The target was an SMI1/KNR4 family protein from Streptococcus.

Target sequence: MSKISDELKLISGLEATKGANDEQILKAQNKLTIKFSTDYIDYLREFGVVNFFGTEWQGLNGPEYLNVVKSTLEARETYPDFPVNMFILEDLGFDGILILLDTNGSVFEWQYGSCKKLYSNMSEYLKECVARKE

Starting nanobody, numbered sequentially along the chain: EVQLVESGGGLVQAGGSLRLSCVASGITDGSKWQAWYRQPPGNERDWVATIRNDRTHLADSVKGRFTVSRDNAKNTLYLQMNSLEPEDTATYYCWDFRNRIWGQGTLVTVSS

Here is the predicted structure of the unmutated complex.
Amino acid sequence: MSKISDELKLISGLEATKGANDEQILKAQNKLTIKFSTDYIDYLREFGVVNFFGTEWQGLNGPEYLNVVKSTLEARETYPDFPVNMFILEDLGFDGILILLDTNGSVFEWQYGSCKKLYSNMSEYLKECVARKE
Amino acid sequence: EVQLVESGGGLVQAGGSLRLSCVASGITDGSKWQAWYRQPPGNERDWVATIRNDRTHLADSVKGRFTVSRDNAKNTLYLQMNSLEPEDTATYYCWDFRNRIWGQGTLVTVSS
């Protein structure tokens, strides 16, 4: 079973920031009062944030609009029913659709209070994101 | 081989202005996503400003004071810094997201 970071490295034209260190990851978890899943930690350590095929995953060490702590805290303030045990992986930029992760690495689609599990891990979601290539 | 070289740093009084440059050489892949980061003494590098194609983003701490731009003909990224504060003291680095490389950095010192 491949690490998500190894799968991402195979993507041609991947754009990324500097990976986050353990202190940065701990601080982010404390600010969100959430424990990140193993897959998400692996991703953060390697990349910080990534961009590919119209996909932008949130993380650390990137622009503020891709900062997982800032974005998730803003969503909690904006939406009273936002899940407190989840955080934003991707804002699709239309129809208010957010892609969320929970502490186990399960992937959800959240839209105006509706929350639907899509995948059991980030690797399965990555296959959907790779399919966005034309 | 891609290389990034920053320049334009120096000592400036609070309220002053500086313009930083980052000259890229060897970019053959059409990379158009670059950023400025800064590393205050004793701290980690923090994101400051990003330009991607024609779109720019600025950290909240510098909005209204800094501007990022790029001259594609010269492969040069700029950071215009106005109304400088002592808190802006840092080594400033440019980053290319496609090639994942840093420049050498240029020191900015803002005195009271």
């Amino acid at each position: 079973m491949s690490k998500i970071s190894d799968e991402l490295k195979l993507i041609s034209g991947l754009e990324a920031t500097k990976g986050a260190n353990d202190e940065q990851i701990l601080k982010a978890q404390n600010k969100l009062t959430i424990k990140f899943s193993t897959d998400y930690i692996d991703y953060l350590r390697e990349f910080g944030v990534v961009n590919f095929f119209g996909t932008e995953w949130q993380g650390l060490n990137g622009p503020e609009y891709l900062n997982v702590v800032k974005s998730t805290l803003e969503a909690r303030e904006t939406y009273p029913d936002f899940p407190v045990n989840m955080f934003i992986l991707e804002d699709l930029g239309f129809d208010g659709i957010l892609i969320l992760l929970d502490t186990n690495g399960s992937v959800f689609e959240w839209q105006y209070g509706s929350c639907k599990k899509l995948y059991s891990n980030m690797s399965e979601y990555l296959k959907e994101c790779v399919a966005r290539k034309e | 081989e891609v290389q990034l070289v920053e320049s334009g740093g120096g000592l400036v009084q609070a309220g002053g202005s500086l313009r930083l440059s980052c000259v890229a050489s060897g970019i053959t892949d059409g990379s158009k996503w670059q950023a400025w980061y800064r590393q205050p003494p004793g701290n980690e590098r923090d994101w400051v400003a990003t330009i991607r194609n024609d779109r720019t983003h600025l950290a909240d701490s510098v909005k209204g004071r800094f501007t990022v731009s790029r001259d594609n003909a010269k492969n040069t990224l700029y950071l215009q810094m106005n109304s400088l504060e002592p808190e802006d003291t840092a080594t400033y680095y440019c980053w290319d997201f496609r090639n994942r490389i840093w420049g050498q950095g240029t020191l900015v010192t803002v005195s009271s």

All structures and binding outcomes here were computed rather than measured.

The first round made T50I/R52P/L58P/F97I in the binder, three swaps in CDR2 and one in CDR3. The starting design had no reliable placement on the target, so the old residues had no assignable partners. With these swaps, predicted binding came out weaker than for the start. The variant did not settle either, leaving no contacts to explain the drop.

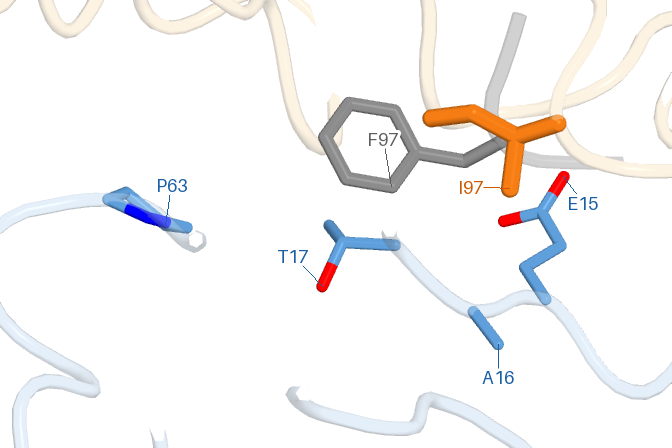
F97I near target E15, A16, T17 and P63, with the old side chain gray, the new one orange and target residues blue. Only one of the repeated predictions is pictured each time, with dashes for its possible hydrogen bonds; a bond that most other predictions lack is treated as absent in the text.

Round two tried W33V/R52W/R98D/R100S, across all three CDRs, again at positions without known partners. Applied to the starting binder, the set was predicted to be detrimental. No convincing pose emerged. Losing three arginines might have suited this acidic target poorly, but no swap was isolated.

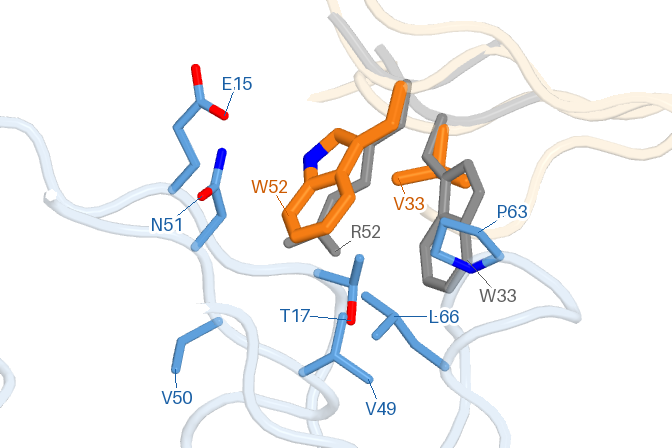
R52W and W33V near target E15, T17, N51 and P63, with the old binder laid onto the new pose.

Round three made T50Y alone, replacing a small CDR2 residue with no defined contacts. If tested, it would be expected to come out behind the start. The placement stayed uncertain, so the aromatic ring's effect could not be traced.

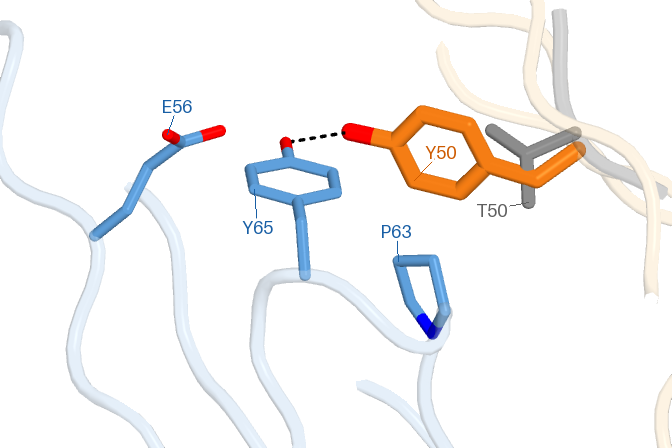
T50Y near target E56, P63 and Y65.

Round four made R52V, at another unplaced CDR2 position. Following this swap, the target was predicted to be bound less well than by the start. A short hydrophobic side chain had replaced a long cation, but there was still no trustworthy interface to interpret.

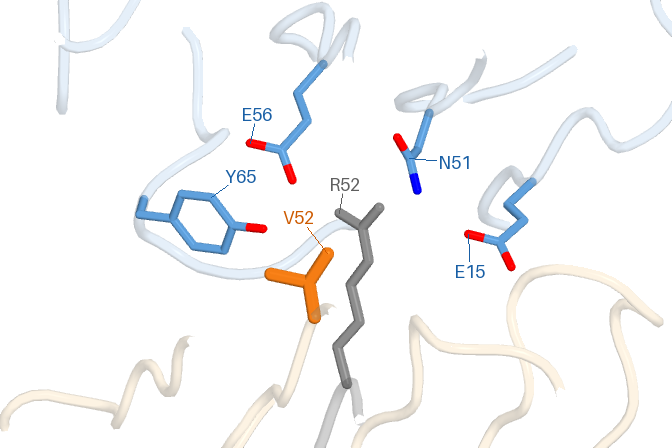
R52V near target E15, N51, E56 and Y65.

Round five reversed a CDR3 charge with R100D, where the arginine had no established partner. Benchmarked against the start, the variant ranked lower for predicted binding. It too lacked a dependable pose, though an extra carboxylate was plausibly unwelcome on an acidic target.

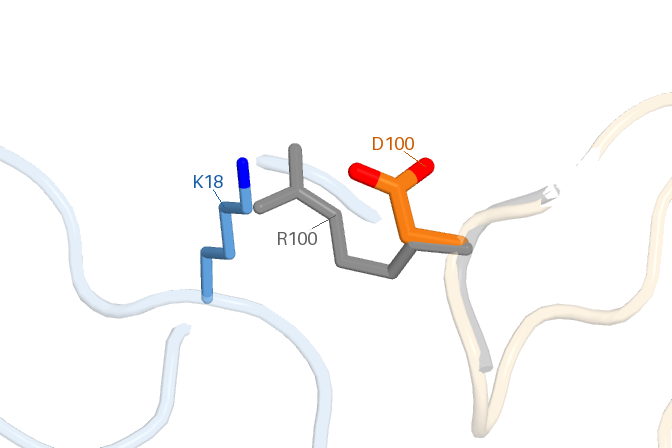
R100D near target K18, with the old binder laid onto the new pose.

Round six combined R52V/L58Y in CDR2, where neither old residue had assignable contacts. In this variant, modelled recognition of the target was poorer than in the start. The docking remained unresolved, and the starting nanobody was still the best design so far.

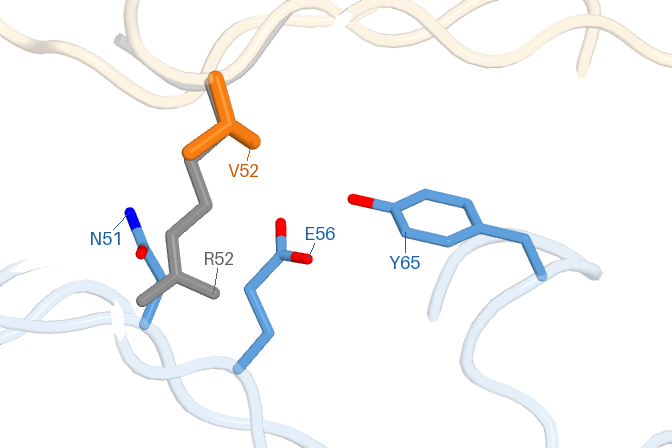
R52V near target N51, E56 and Y65.

Round seven made F97A, removing a CDR3 ring with no defined partner. With F97A, predicted binding came out stronger than for the start, and the swap was kept. The binder now had a credible pose, in which A97 rested against target E15 and formed a main-chain hydrogen bond with target A16. The small side chain probably let the two backbones approach each other. The bulkier isoleucine of round one had produced no such pose, although it came with other swaps.

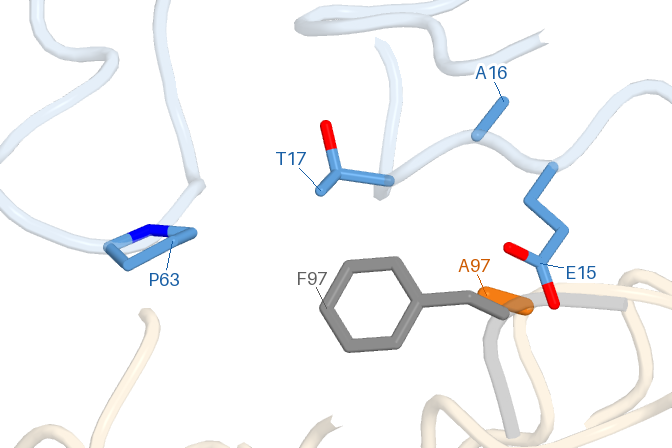
F97A near target E15, A16, T17 and P63.

Round eight added K32R/H57D. Binder K32, in CDR1, had only grazed target E15, while H57, in CDR2, lay against target P63 and Y65. Applied to the best design so far, the pair was predicted to be beneficial, and both swaps were carried forward. R32 still only grazed E15, and D57 kept Y65 but let go of P63. Elsewhere, binder W33 gained a backbone hydrogen bond to E15 and binder R55 settled against Y65, while binder R52 lost its hydrogen bond to target N51. The gain may have come from this reseating of the loops, but neither swap could be credited alone.

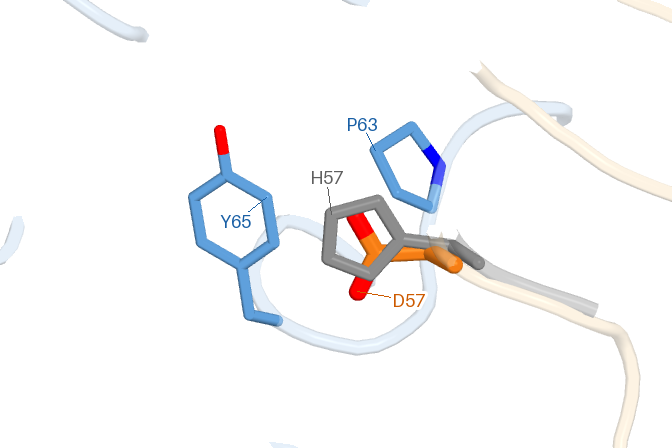
H57D near target P63 and Y65.

Round nine made L58R, at a CDR2 leucine with no lasting target contact. If tested, it would be expected to fall behind the best design so far. R58 merely brushed target E64, while the binder lost both the W33 hydrogen bond to E15 and the contact of D57 with Y65. The leucine may have helped hold the loop in shape, which would fit the other substitutions tried there, all in mixed sets.

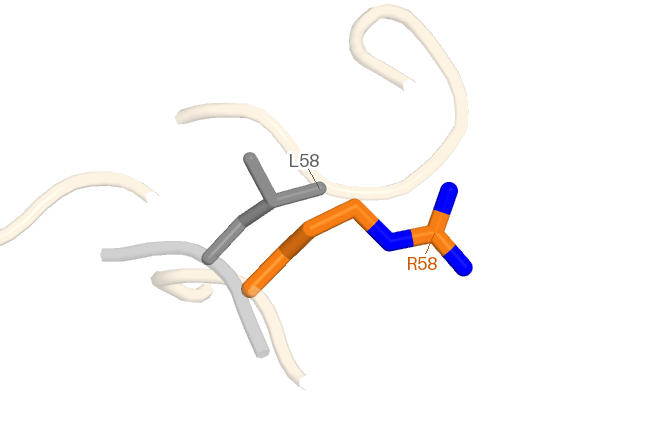
L58R, with no target residue close enough to be drawn.

Round ten made D57K/L58D/A59E/W95D. In CDR2, D57 had leaned on target Y65, L58 had no steady partner and A59 skimmed target E64. In CDR3, W95 had hydrogen-bonded to the target's A16 backbone and lain against T17 and K18. Following these swaps, the target was predicted to be bound far worse than by the best design so far. The pose was no longer reliable. Losing the ring at 95 and adding acids near E64 were both plausible causes, which this round could not separate.

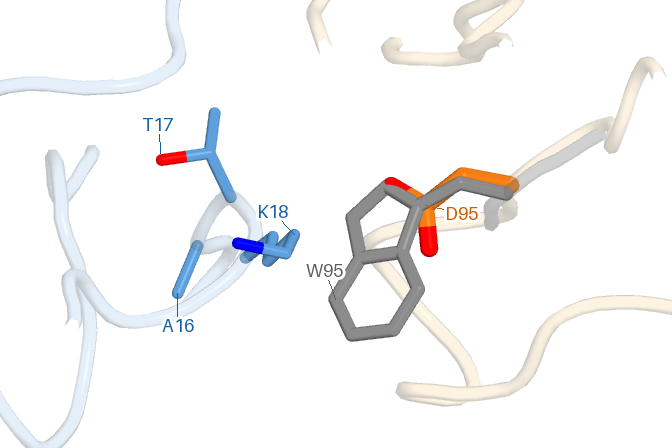
W95D near target A16, T17 and K18, with the variant laid onto the earlier design's pose.

Round eleven made R100P. This CDR3 arginine had lain against target A16 and F47, and held the helical residue E46 through both a salt bridge and a hydrogen bond to its backbone. Benchmarked against the best design so far, the variant ranked far lower for predicted binding. It lost its defined placement altogether. Proline could supply neither the reach nor the charge of arginine, and it may also have distorted the loop.

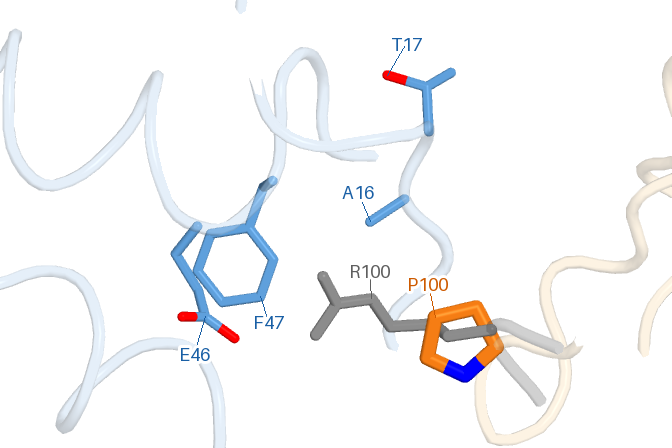
R100P near target A16, T17, E46 and F47, with the variant laid onto the earlier design's pose.

Round twelve made W33M in CDR1. The tryptophan had formed a backbone hydrogen bond with target E15 and pressed against T17, V49 and N51. In the W33M variant, modelled recognition was greatly improved over the best design so far, and the swap was kept. M33 preserved the hydrogen bond and now lay against E15 and A16. Binder Y37 gained a hydrogen bond to the target's K18 backbone, W95 closed onto A16, and R52 traded a hydrogen bond with Y65 for one with N51. A slimmer, flexible side chain probably let the binder sit more snugly on the E15–K18 loop. Smaller size alone might not suffice, since valine had not helped in the mixed set of round two.

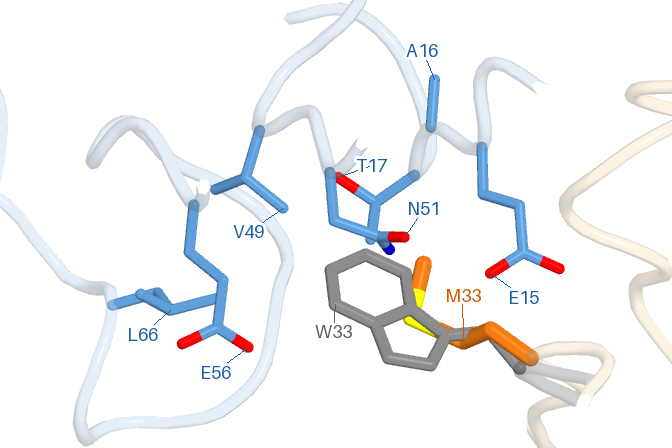
W33M near target E15, A16, T17, V49 and N51.

Round thirteen made R55E/R100K. Binder R55, in CDR2, had rested on target Y65, and R100 had contacted A16 and F47 while pairing with E46. With these swaps, predicted binding came out far weaker than for the best design so far. E55 found no steady partner, and K100 hydrogen-bonded to the target's L14 backbone in place of the arginine's contacts. Binder D57 left Y65 for a hydrogen bond to the E64 backbone, and binder K63 came near the like-charged target K70. Lysine apparently could not reproduce the grip of a guanidinium group, but the charge reversal at 55 may have mattered as much.

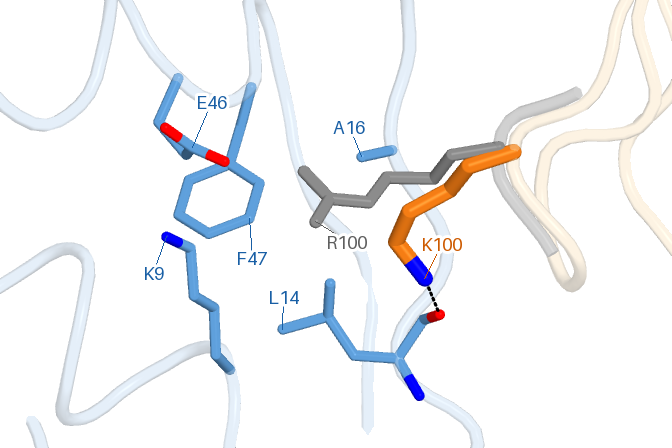
R100K near target L14, A16, E46 and F47.

Round fourteen made G30S/R32N/R52D/W95Y. In CDR1, G30 had no lasting partner and R32 just reached target E15. In CDR2, R52 had contacted and hydrogen-bonded to target N51 and formed a salt bridge with E56, while W95 in CDR3 held A16 and T17. Applied to the best design so far, the set was predicted to be beneficial, and all four swaps were carried forward.

S30 and N32 were as peripheral as their predecessors, and Y95 kept the tryptophan's contacts, including the hydrogen bond to the A16 backbone. D52 sat near the like-charged target E15 and E56, which by itself looked unfavorable. However, binder R55 took over the E56 salt bridge and hydrogen-bonded to Y65, and D57 hydrogen-bonded to the E64 backbone. These gains may have outweighed the repulsion and the loss of two links, binder M33 with target A16 and binder Y37 with the K18 backbone. No single swap could be credited.

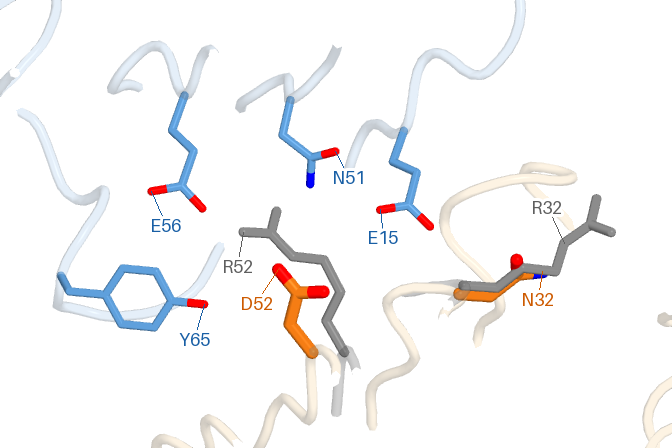
R52D and R32N near target E15, N51, E56 and Y65.

Round fifteen made D52G/A59P/Y95K/R100A. Binder D52 had been near target E15 and E56, A59 had skimmed E64, and Y95 had held A16 and T17. R100 had contacted A16 and F47, hydrogen-bonded to the T17 and E46 backbones, and paired with the E46 side chain. If tested, the variant would be expected to come out far behind the best design so far. No reliable pose survived. Removing two CDR3 anchors together was the likeliest cause, though glycine and proline could also have unsettled CDR2.

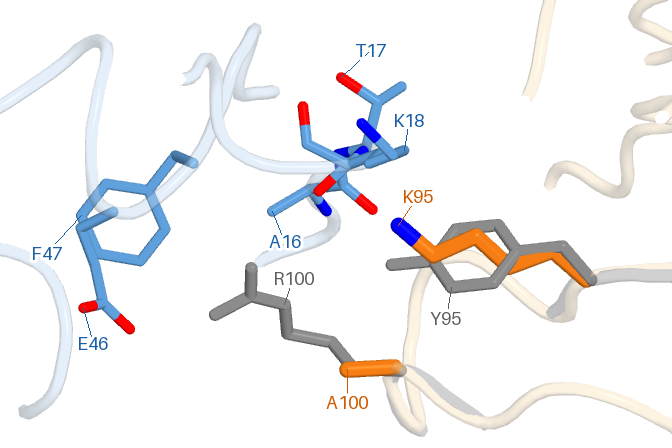
R100A and Y95K near target A16, T17, K18, E46 and F47, with the variant laid onto the earlier design's pose.

The best design overall came from round fourteen and differed from the start by G30S/K32N/W33M/R52D/H57D/W95Y/F97A. It had a confidently modelled interface and was predicted to bind far better than the starting nanobody.

Final sequence: EVQLVESGGGLVQAGGSLRLSCVASGITDSSNMQAWYRQPPGNERDWVATIDNDRTDLADSVKGRFTVSRDNAKNTLYLQMNSLEPEDTATYYCYDARNRIWGQGTLVTVSS

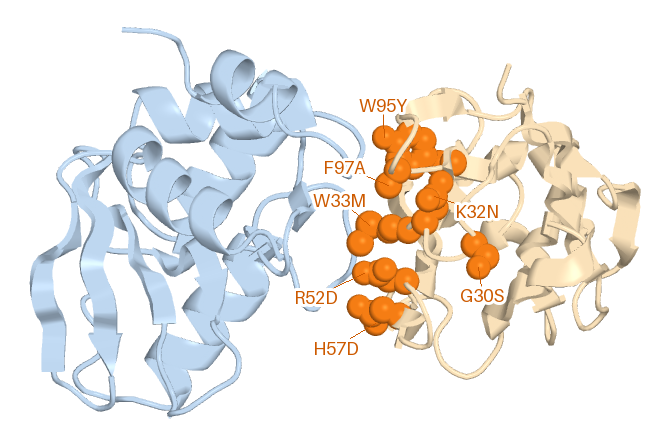
The whole final complex, with the target pale blue, the binder pale orange and side chains that differ from the start as orange spheres.

The predictions favored a binder that fitted closely along the target's G13–K18 loop and hydrogen-bonded to its backbone. The clearest evidence was for a small alanine at binder position 97 and a flexible methionine at 33, each of which helped as a single swap. Position 95 suited an aromatic residue able to donate a hydrogen bond, either tryptophan or tyrosine.

The models also favored arginines facing the target's acids, with binder R100 on E46 and F47, R98 on E15, and R55 on E56 and Y65. Along the target's N61–Y65 loop, binder D57 supplied backbone hydrogen bonds, while T50 and the framework's W47 provided packing. The binder's framework also surrounded target K18 with Y37, R45, W102 and a salt bridge from E44, although these positions were never varied.

The predictions argued against bulky rings at binder positions 33 and 97, a charged residue at 95, an acid at 55, and replacing L58 or R100, though the evidence at 55 and 95 came only from combined swaps. Like charges remained between binder D52 and target E15 and E56, binder D60 and target E64, and binder K63 and target K70. These were tolerated in the model, with no evidence that they helped.